The target is a type II toxin-antitoxin system RelE family toxin from Rothia nasimurium.

Target sequence: MAYKVTLSRQAEKFLDRLLVGDRNSALDIHRALKELAENPRPIGSQKLEGSKNSYRIKVKVYRVLYRIDGDRIVVEVFKIGHRREVYRGL

Starting nanobody binder, numbered sequentially along the chain: EVQLQASGGGFVQPGGSLRLSCAASGSTSNIYAVGWFRQAPGKEREFVSAIIGGKPEFSYYADSVKGRFTISRDNSKNTVYLQMNSLRAEDTATYYCAPLEYLDDPDDYDYWGQGTQVTVSS

Folding the sequences together gives this model.
């Protein structure tokens, strides 16, 4: 059963810019999102400290932060960013 | 070796609409990521729109075309469309489509094919 993957506005804008500025990394992130649709807890996924259902995966220097809603079969990607910046404001 | 052919350009008045098509030739393999680009005379080629994946599928747009252009894919025909509405004079350009995952250098003309001309004029 495949999960629906949704992107927050921040995540969508980040990938929009990345597609122009670093196309290969943007494509790698999209391949990782395809994997999340089939398996929301892939190898290397790590639960965010202090969260109930938030996780992150690594793609090169970038991080994809997401939530799993098992009842709706949805993965909500709520933030994508560079590893040095993505955790700000959490 | 995937080759994409852009078609559907033409002359249109400001405010009008056109639908461009991008079809793969020779191969029956689906293309994971397709981008539309355009180049006006005397200007650099610029990104217009992209469609990536199939399940899930994501669409992206340059700021200048958001809300006016819609990219879509017909998997049964292995064809990507760019629906262009509310056209403006600054949309006048040659439009190209290309498979994003095979482009090593987006300035390489050998990947771009002939393109299709869109002219928006009164």
């Amino acid at each position: 059963m495949a999960y629906k993957v949704t992107l927050s506005r921040q995540a969508e804008k980040f990938l929009d810019r990345l597609l122009v500025g670093d196309r290969n990394s943007a494509l790698d992130i999209h391949r990782a999102l395809k994997e999340l649709a089939e398996n929301p807890r892939p190898i290397g996924s790590q639960k965010l400290e202090g969260s109930k259902n938030s996780y992150r995966i690594k793609v090169k220097v970038y991080r994809v932060l997401y939530r799993i809603d098992g009842d709706r079969i949805v993965v909500e990607v709520f933030k994508i960013g560079h590893r040095r910046e993505v955790y700000r404001g959490l | 070796e995937v080759q994409l052919q852009a078609s559907g350009g033409g002359f249109v008045q400001p405010g009008g609409s056109l639908r461009l098509s991008c079809a793969a030739s020779g191969s029956t393999s689906n293309i994971y990521a397709v981008g539309w680009f355009r180049q006006a005379p005397g200007k650099e080629r610029e990104f217009v729109s992209a469609i990536i994946g199939g399940k899930p599928e994501f669409s992206y747009y340059a700021d200048s075309v958001k809300g006016r252009f819609t990219i879509s894919r017909d998997n049964s025909k292995n064809t990507v469309y760019l629906q262009m509405n509310s056209l403006r004079a600054e949309d006048t350009a040659t439009y190209y489509c290309a498979p994003l995952e095979y482009l090593d250098d987006p300035d390489d003309y050998d990947y771009w094919g002939q393109g299709t001309q869109v002219t928006v004029s009164s």

All structures and outcomes here were computed from models of the binding interface rather than measured.

The first variant combined K55S in CDR2 with L100G in CDR3, and predicted affinity fell sharply. The binder's Leu100 had rested against the target's Arg23 and hydrogen-bonded to it through the backbone, while Lys55 only grazed the target's Lys34. The variant had no reliable binding pose. Losing the leucine side chain seems the likelier cause, although the substitutions were not separated.

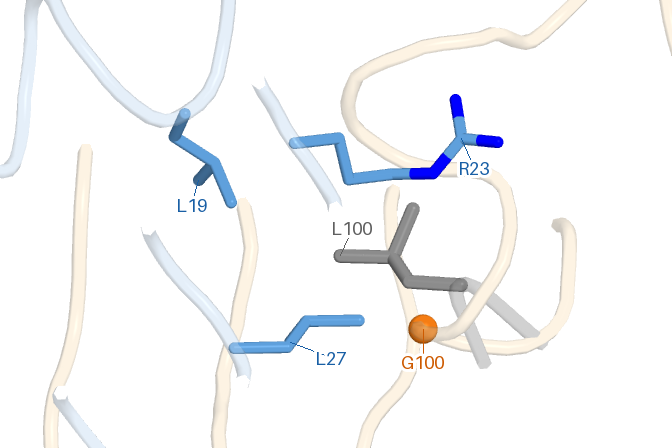
L100G overlaid on the earlier pose near Leu19, Arg23 and Leu27, with the old side chain gray, the new one orange and target residues blue. These views use one predicted model apiece and draw its polar contacts as dashes; a bond that most other predictions lack is treated as absent in the text.

With Y32T in CDR1 and E101F in CDR3, the modelled interface deteriorated badly. Tyr32 had lain against the target's Arg31 and hydrogen-bonded to the backbone of His30, and Glu101 had brushed Leu27 and Arg31. No dependable pose remained. Threonine lacks tyrosine's reach, and phenylalanine removed a negative charge near an arginine, so either could have contributed.

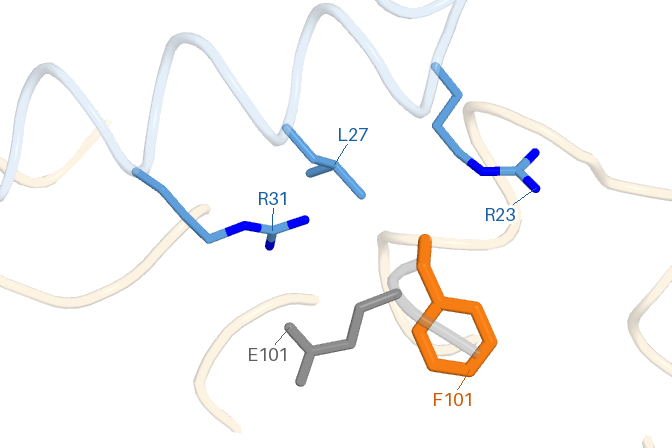
E101F overlaid on the earlier pose, with the target's Arg23, Leu27 and Arg31.

The CDR3 pair L103I and D104G left predicted affinity essentially unchanged. Leu103's backbone hydrogen bond to the target's Arg23 gave way to glancing contact between isoleucine and Arg23 and Asn24. Position 104 lost its faint contact with Arg23. This part of the loop appeared to have some latitude, but the starting design remained the running best.

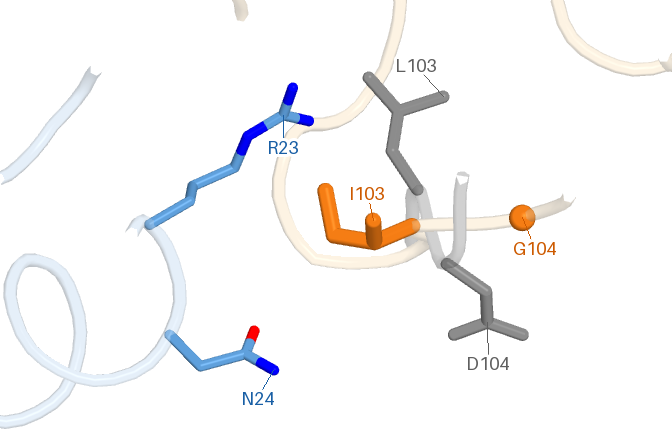
L103I and D104G beside the target's Arg23 and Asn24.

P56Y, in CDR2, was predicted to weaken binding severely. Pro56 had nestled against the target's Val5 and Lys34, and with tyrosine the complex could not be modelled convincingly. Proline is compact and restricts the backbone, so the larger residue may have crowded the site or changed the loop's shape.

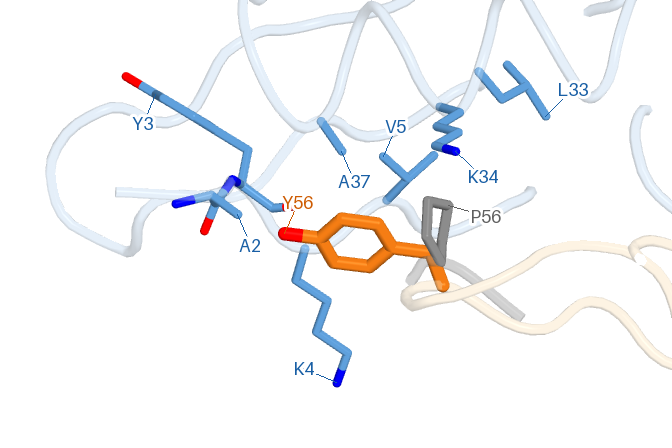
P56Y overlaid on the earlier pose, with target residues including Val5, Leu33, Lys34 and Ala37.

Predicted affinity dropped steeply with S59R in CDR2 and L100D in CDR3. Ser59 had only skimmed the target's Glu12, whereas Leu100 sat against Arg23. On charge alone both substitutions looked reasonable, yet no trustworthy pose emerged. Position 100 may need nonpolar bulk against the arginine's hydrocarbon stem, though Arg59 could also have been responsible.

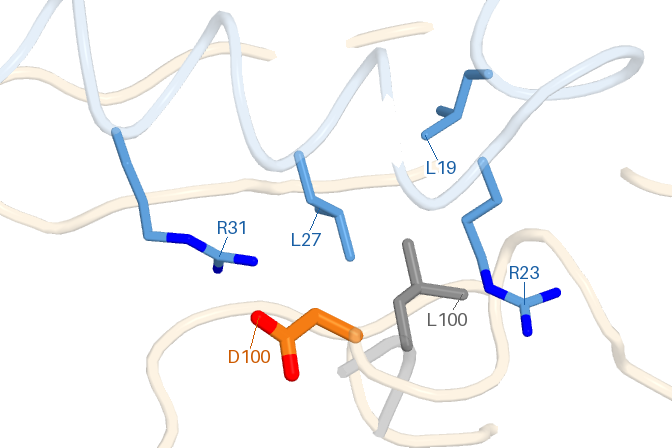
L100D overlaid on the earlier pose, with the target's Leu19, Arg23, Leu27 and Arg31.

The CDR2 substitution I52N made the modelled interface much worse. Ile52 had fitted against the target's Leu19, Leu27 and His30, and asparagine left the binder without a clear placement. A polar amide is probably a poor partner for this largely hydrophobic patch.

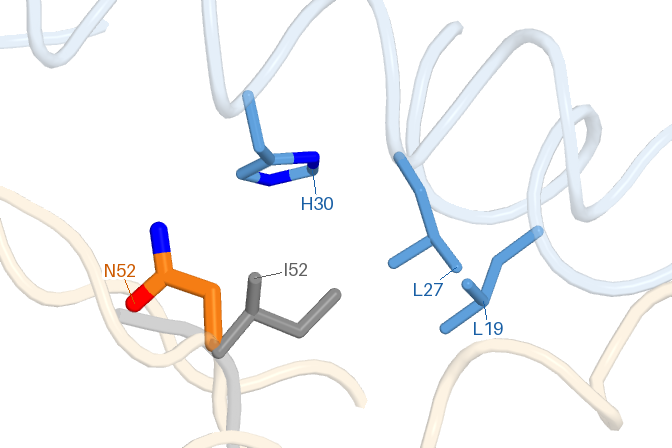
I52N overlaid on the earlier pose, with the target's Leu19, Leu27 and His30.

F58L, also in CDR2, brought a large fall in predicted affinity. The ring of Phe58 had spanned the target's Val5, Leu7, His30 and Leu33, and the leucine variant found no reliable pose. Since leucine is also hydrophobic, the size and flat shape of the ring likely mattered.

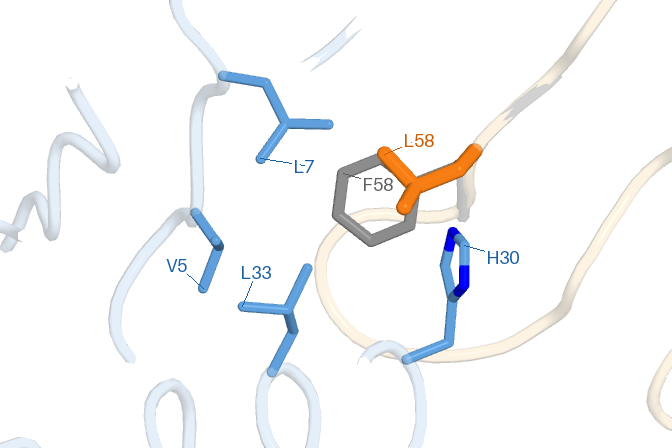
F58L overlaid on the earlier pose, with the target's Val5, Leu7, His30 and Leu33.

Together, Y32M and F58Y were predicted to weaken binding greatly, and the resulting pose was too uncertain to interpret. Methionine removed the ring that had lain on the target's Arg31, along with the hydroxyl. Tyrosine at 58 kept a ring but added a polar group where Phe58 had met Val5, Leu7 and Leu33. Either change might explain the loss.

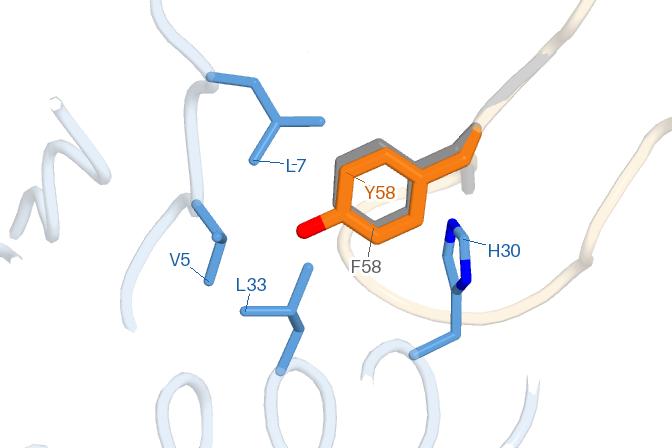
F58Y overlaid on the earlier pose, with the target's Val5, Leu7, His30 and Leu33.

When Y32P was paired with S59R, the modelled interface deteriorated sharply. No credible pose survived. Proline could hardly reproduce Tyr32's contacts with the target's His30 and Arg31, and it may have distorted CDR1. Arg59 again offered no rescue near Glu12, though its own effect remained unknown.

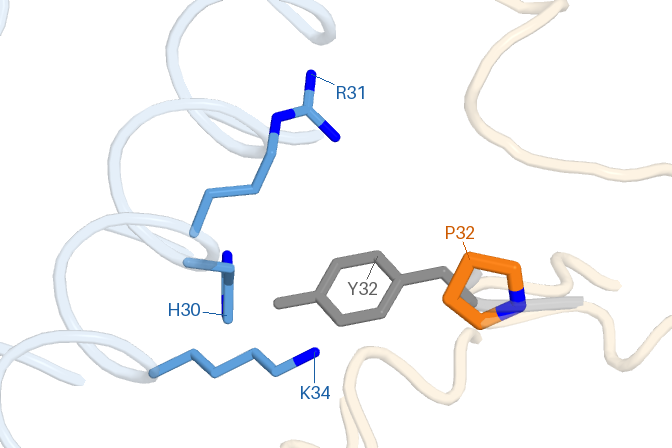
Y32P overlaid on the earlier pose, with the target's His30, Arg31 and Lys34.

T28I, in CDR1, raised predicted affinity. Neither threonine nor isoleucine touched the target consistently, so the contacts did not explain the gain. This variant became the running best, and Ile28 was carried forward.

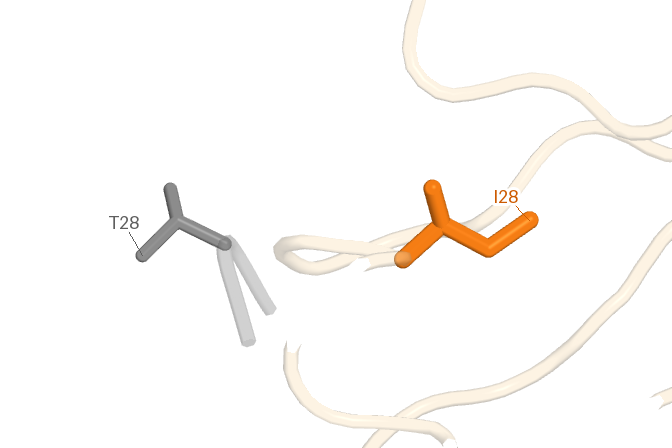
T28I, with the old binder overlaid on the new pose and no target residue close enough to draw.

Y32A with L103V lowered predicted affinity drastically. In the running best, Tyr32 lay against the target's His30 and Arg31, while Leu103 leaned on Arg23, and each also made a hydrogen bond. With both side chains shortened, the binder had no dependable pose. Position 103 had accepted isoleucine earlier, which tentatively pointed to the missing ring at 32.

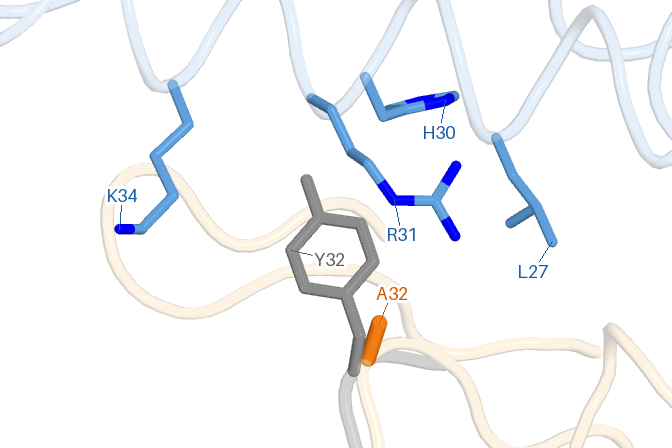
Y32A overlaid on the earlier pose, with the target's Leu27, His30, Arg31 and Lys34.

The modelled interface improved with D105S and D107N in CDR3. Neither position made lasting contact with the target before or after. Removing the negative charges may have altered the loop's preferred shape, but the contacts offered no explanation. Both substitutions joined Ile28 in the running best.

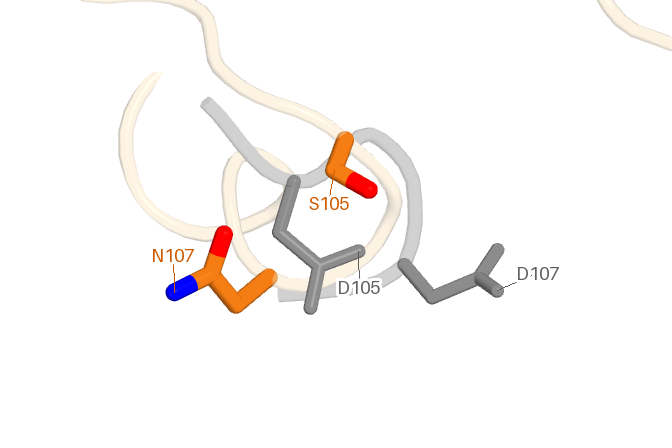
D105S and D107N, with no target residue close enough to draw.

Y32F and K55G together were predicted to strengthen binding substantially. Phe32 still lay against the target's His30 and Arg31, so tyrosine's hydrogen bond was dispensable in this setting. Gly55 lightly touched Lys34 and Ala37, and the neighbouring Pro56 gained contact with Leu33. Glycine may have let CDR2 settle closer while removing a positive charge near Lys34. Neither substitution could be credited alone, and both were kept in the new running best.

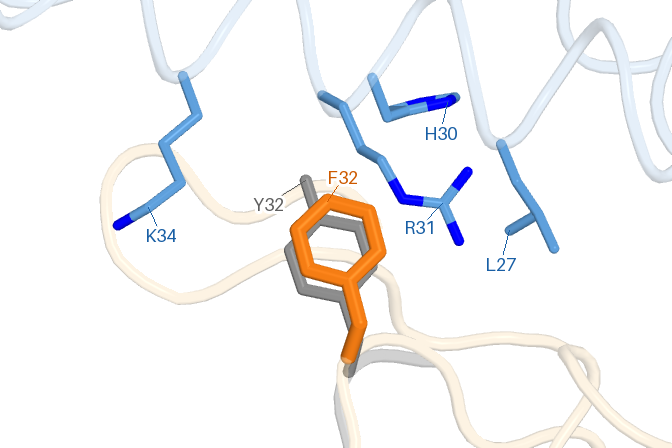
Y32F beside the target's Leu27, His30, Arg31 and Lys34.

Combining A50I and F58I in CDR2 caused a steep decline in predicted affinity. Ala50 had just reached the target's Leu19, and Phe58 had covered Val5, Leu7, His30 and Leu33. The variant could not be placed reliably. That echoed the result with leucine at 58, although extra bulk at 50 may also have interfered.

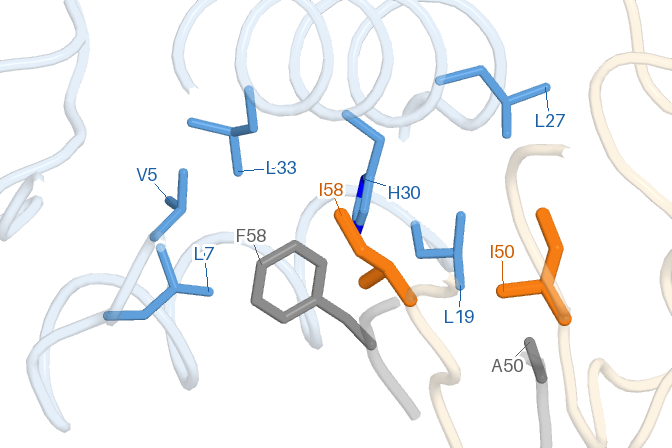
F58I and A50I with the target's Val5, Leu7, Leu19, Leu27, His30 and Leu33.

F58R was predicted to weaken binding. Arginine kept contact with the target's His30 but left Val5, Leu7 and Leu33, instead lying against Glu12 and forming a salt bridge with Asp16. Meanwhile the binder's Lys66 lost its own bridge to Asp16, Phe47 lost contact with Val20, and Pro56 lost contact with Lys34. The new charge pair apparently replaced an existing one at the cost of hydrophobic packing.

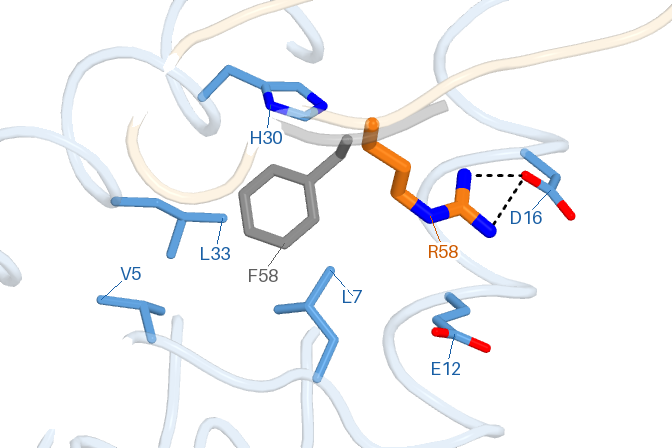
F58R with the target's Val5, Leu7, Glu12, Asp16, His30 and Leu33.

With L100G and L103I, the modelled interface deteriorated severely. In the running best, both leucines rested on the target's Arg23, and Leu100 also reached Leu27. The variant yielded no convincing pose. Because L103I had been tolerated in an earlier background, the loss of Leu100 was the stronger suspect.

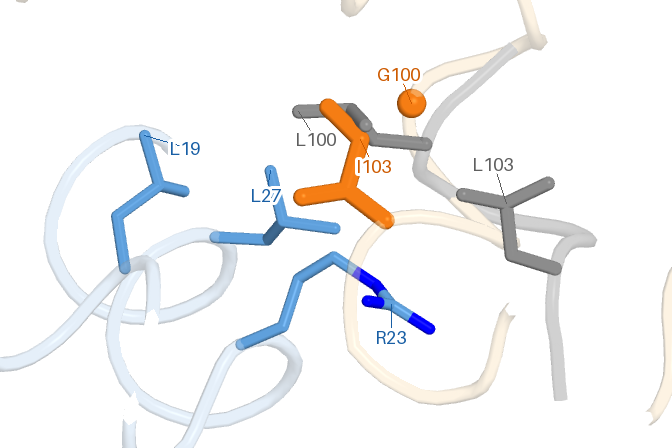
L100G and L103I overlaid on the earlier pose, with the target's Leu19, Arg23 and Leu27.

I52M sent predicted affinity sharply down. Methionine touched the same target residues as isoleucine, Leu19, Leu27 and His30, while the binder's Pro56 lost contact with Leu33. That small difference hardly accounted for so large a drop. The longer, more flexible side chain may have supported CDR2 less well than branched isoleucine.

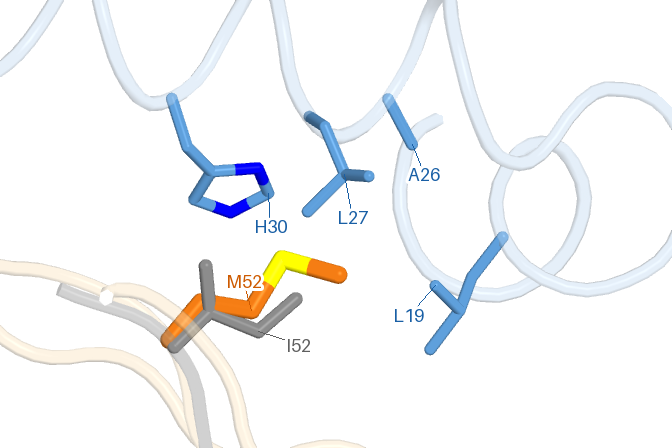
I52M with the target's Leu19, Ala26, Leu27 and His30.

The best design overall carried T28I, Y32F, K55G, D105S and D107N. It had a confidently modelled interface and was predicted to bind much more strongly than the starting nanobody.

Final sequence: EVQLQASGGGFVQPGGSLRLSCAASGSISNIFAVGWFRQAPGKEREFVSAIIGGGPEFSYYADSVKGRFTISRDNSKNTVYLQMNSLRAEDTATYYCAPLEYLDSPNDYDYWGQGTQVTVSS

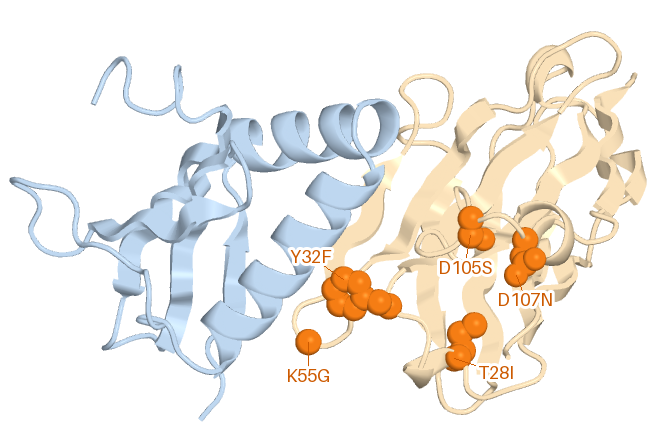
The final complex, with the target pale blue, the binder pale orange and side chains that differ from the start as orange spheres.

For this target, the predictions favor a closely fitted hydrophobic surface around its His30. The binder's Phe58 covers Val5, Leu7, His30 and Leu33, compact Pro56 meets Val5, Leu33 and Lys34, and branched Ile52 fits against Leu19, Leu27 and His30. Position 32 appears to need an aromatic ring against His30 and Arg31, with phenylalanine doing best alongside Gly55. Leu100 supplies nonpolar bulk against Arg23 and Leu27 and a backbone hydrogen bond to Arg23, which Leu103 also touches.

The framework contributed too, although it was never varied. Phe47 lay on the target's Leu19 and Val20, while Tyr60 contacted Leu15, Asp16 and Leu19 and hydrogen-bonded to His30. Salt bridges linked the binder's Lys66, Glu101 and Asp104 to the target's Asp16, Arg31 and Arg23, respectively.

The predictions argue against replacing Ile52, Pro56 or Phe58, even with other hydrophobic residues, and against removing the ring at 32, shrinking Leu100 or trading packing for a salt bridge. They favor preserving that core and exploring loop positions with little or no target contact, such as 28, 55, 105 and 107.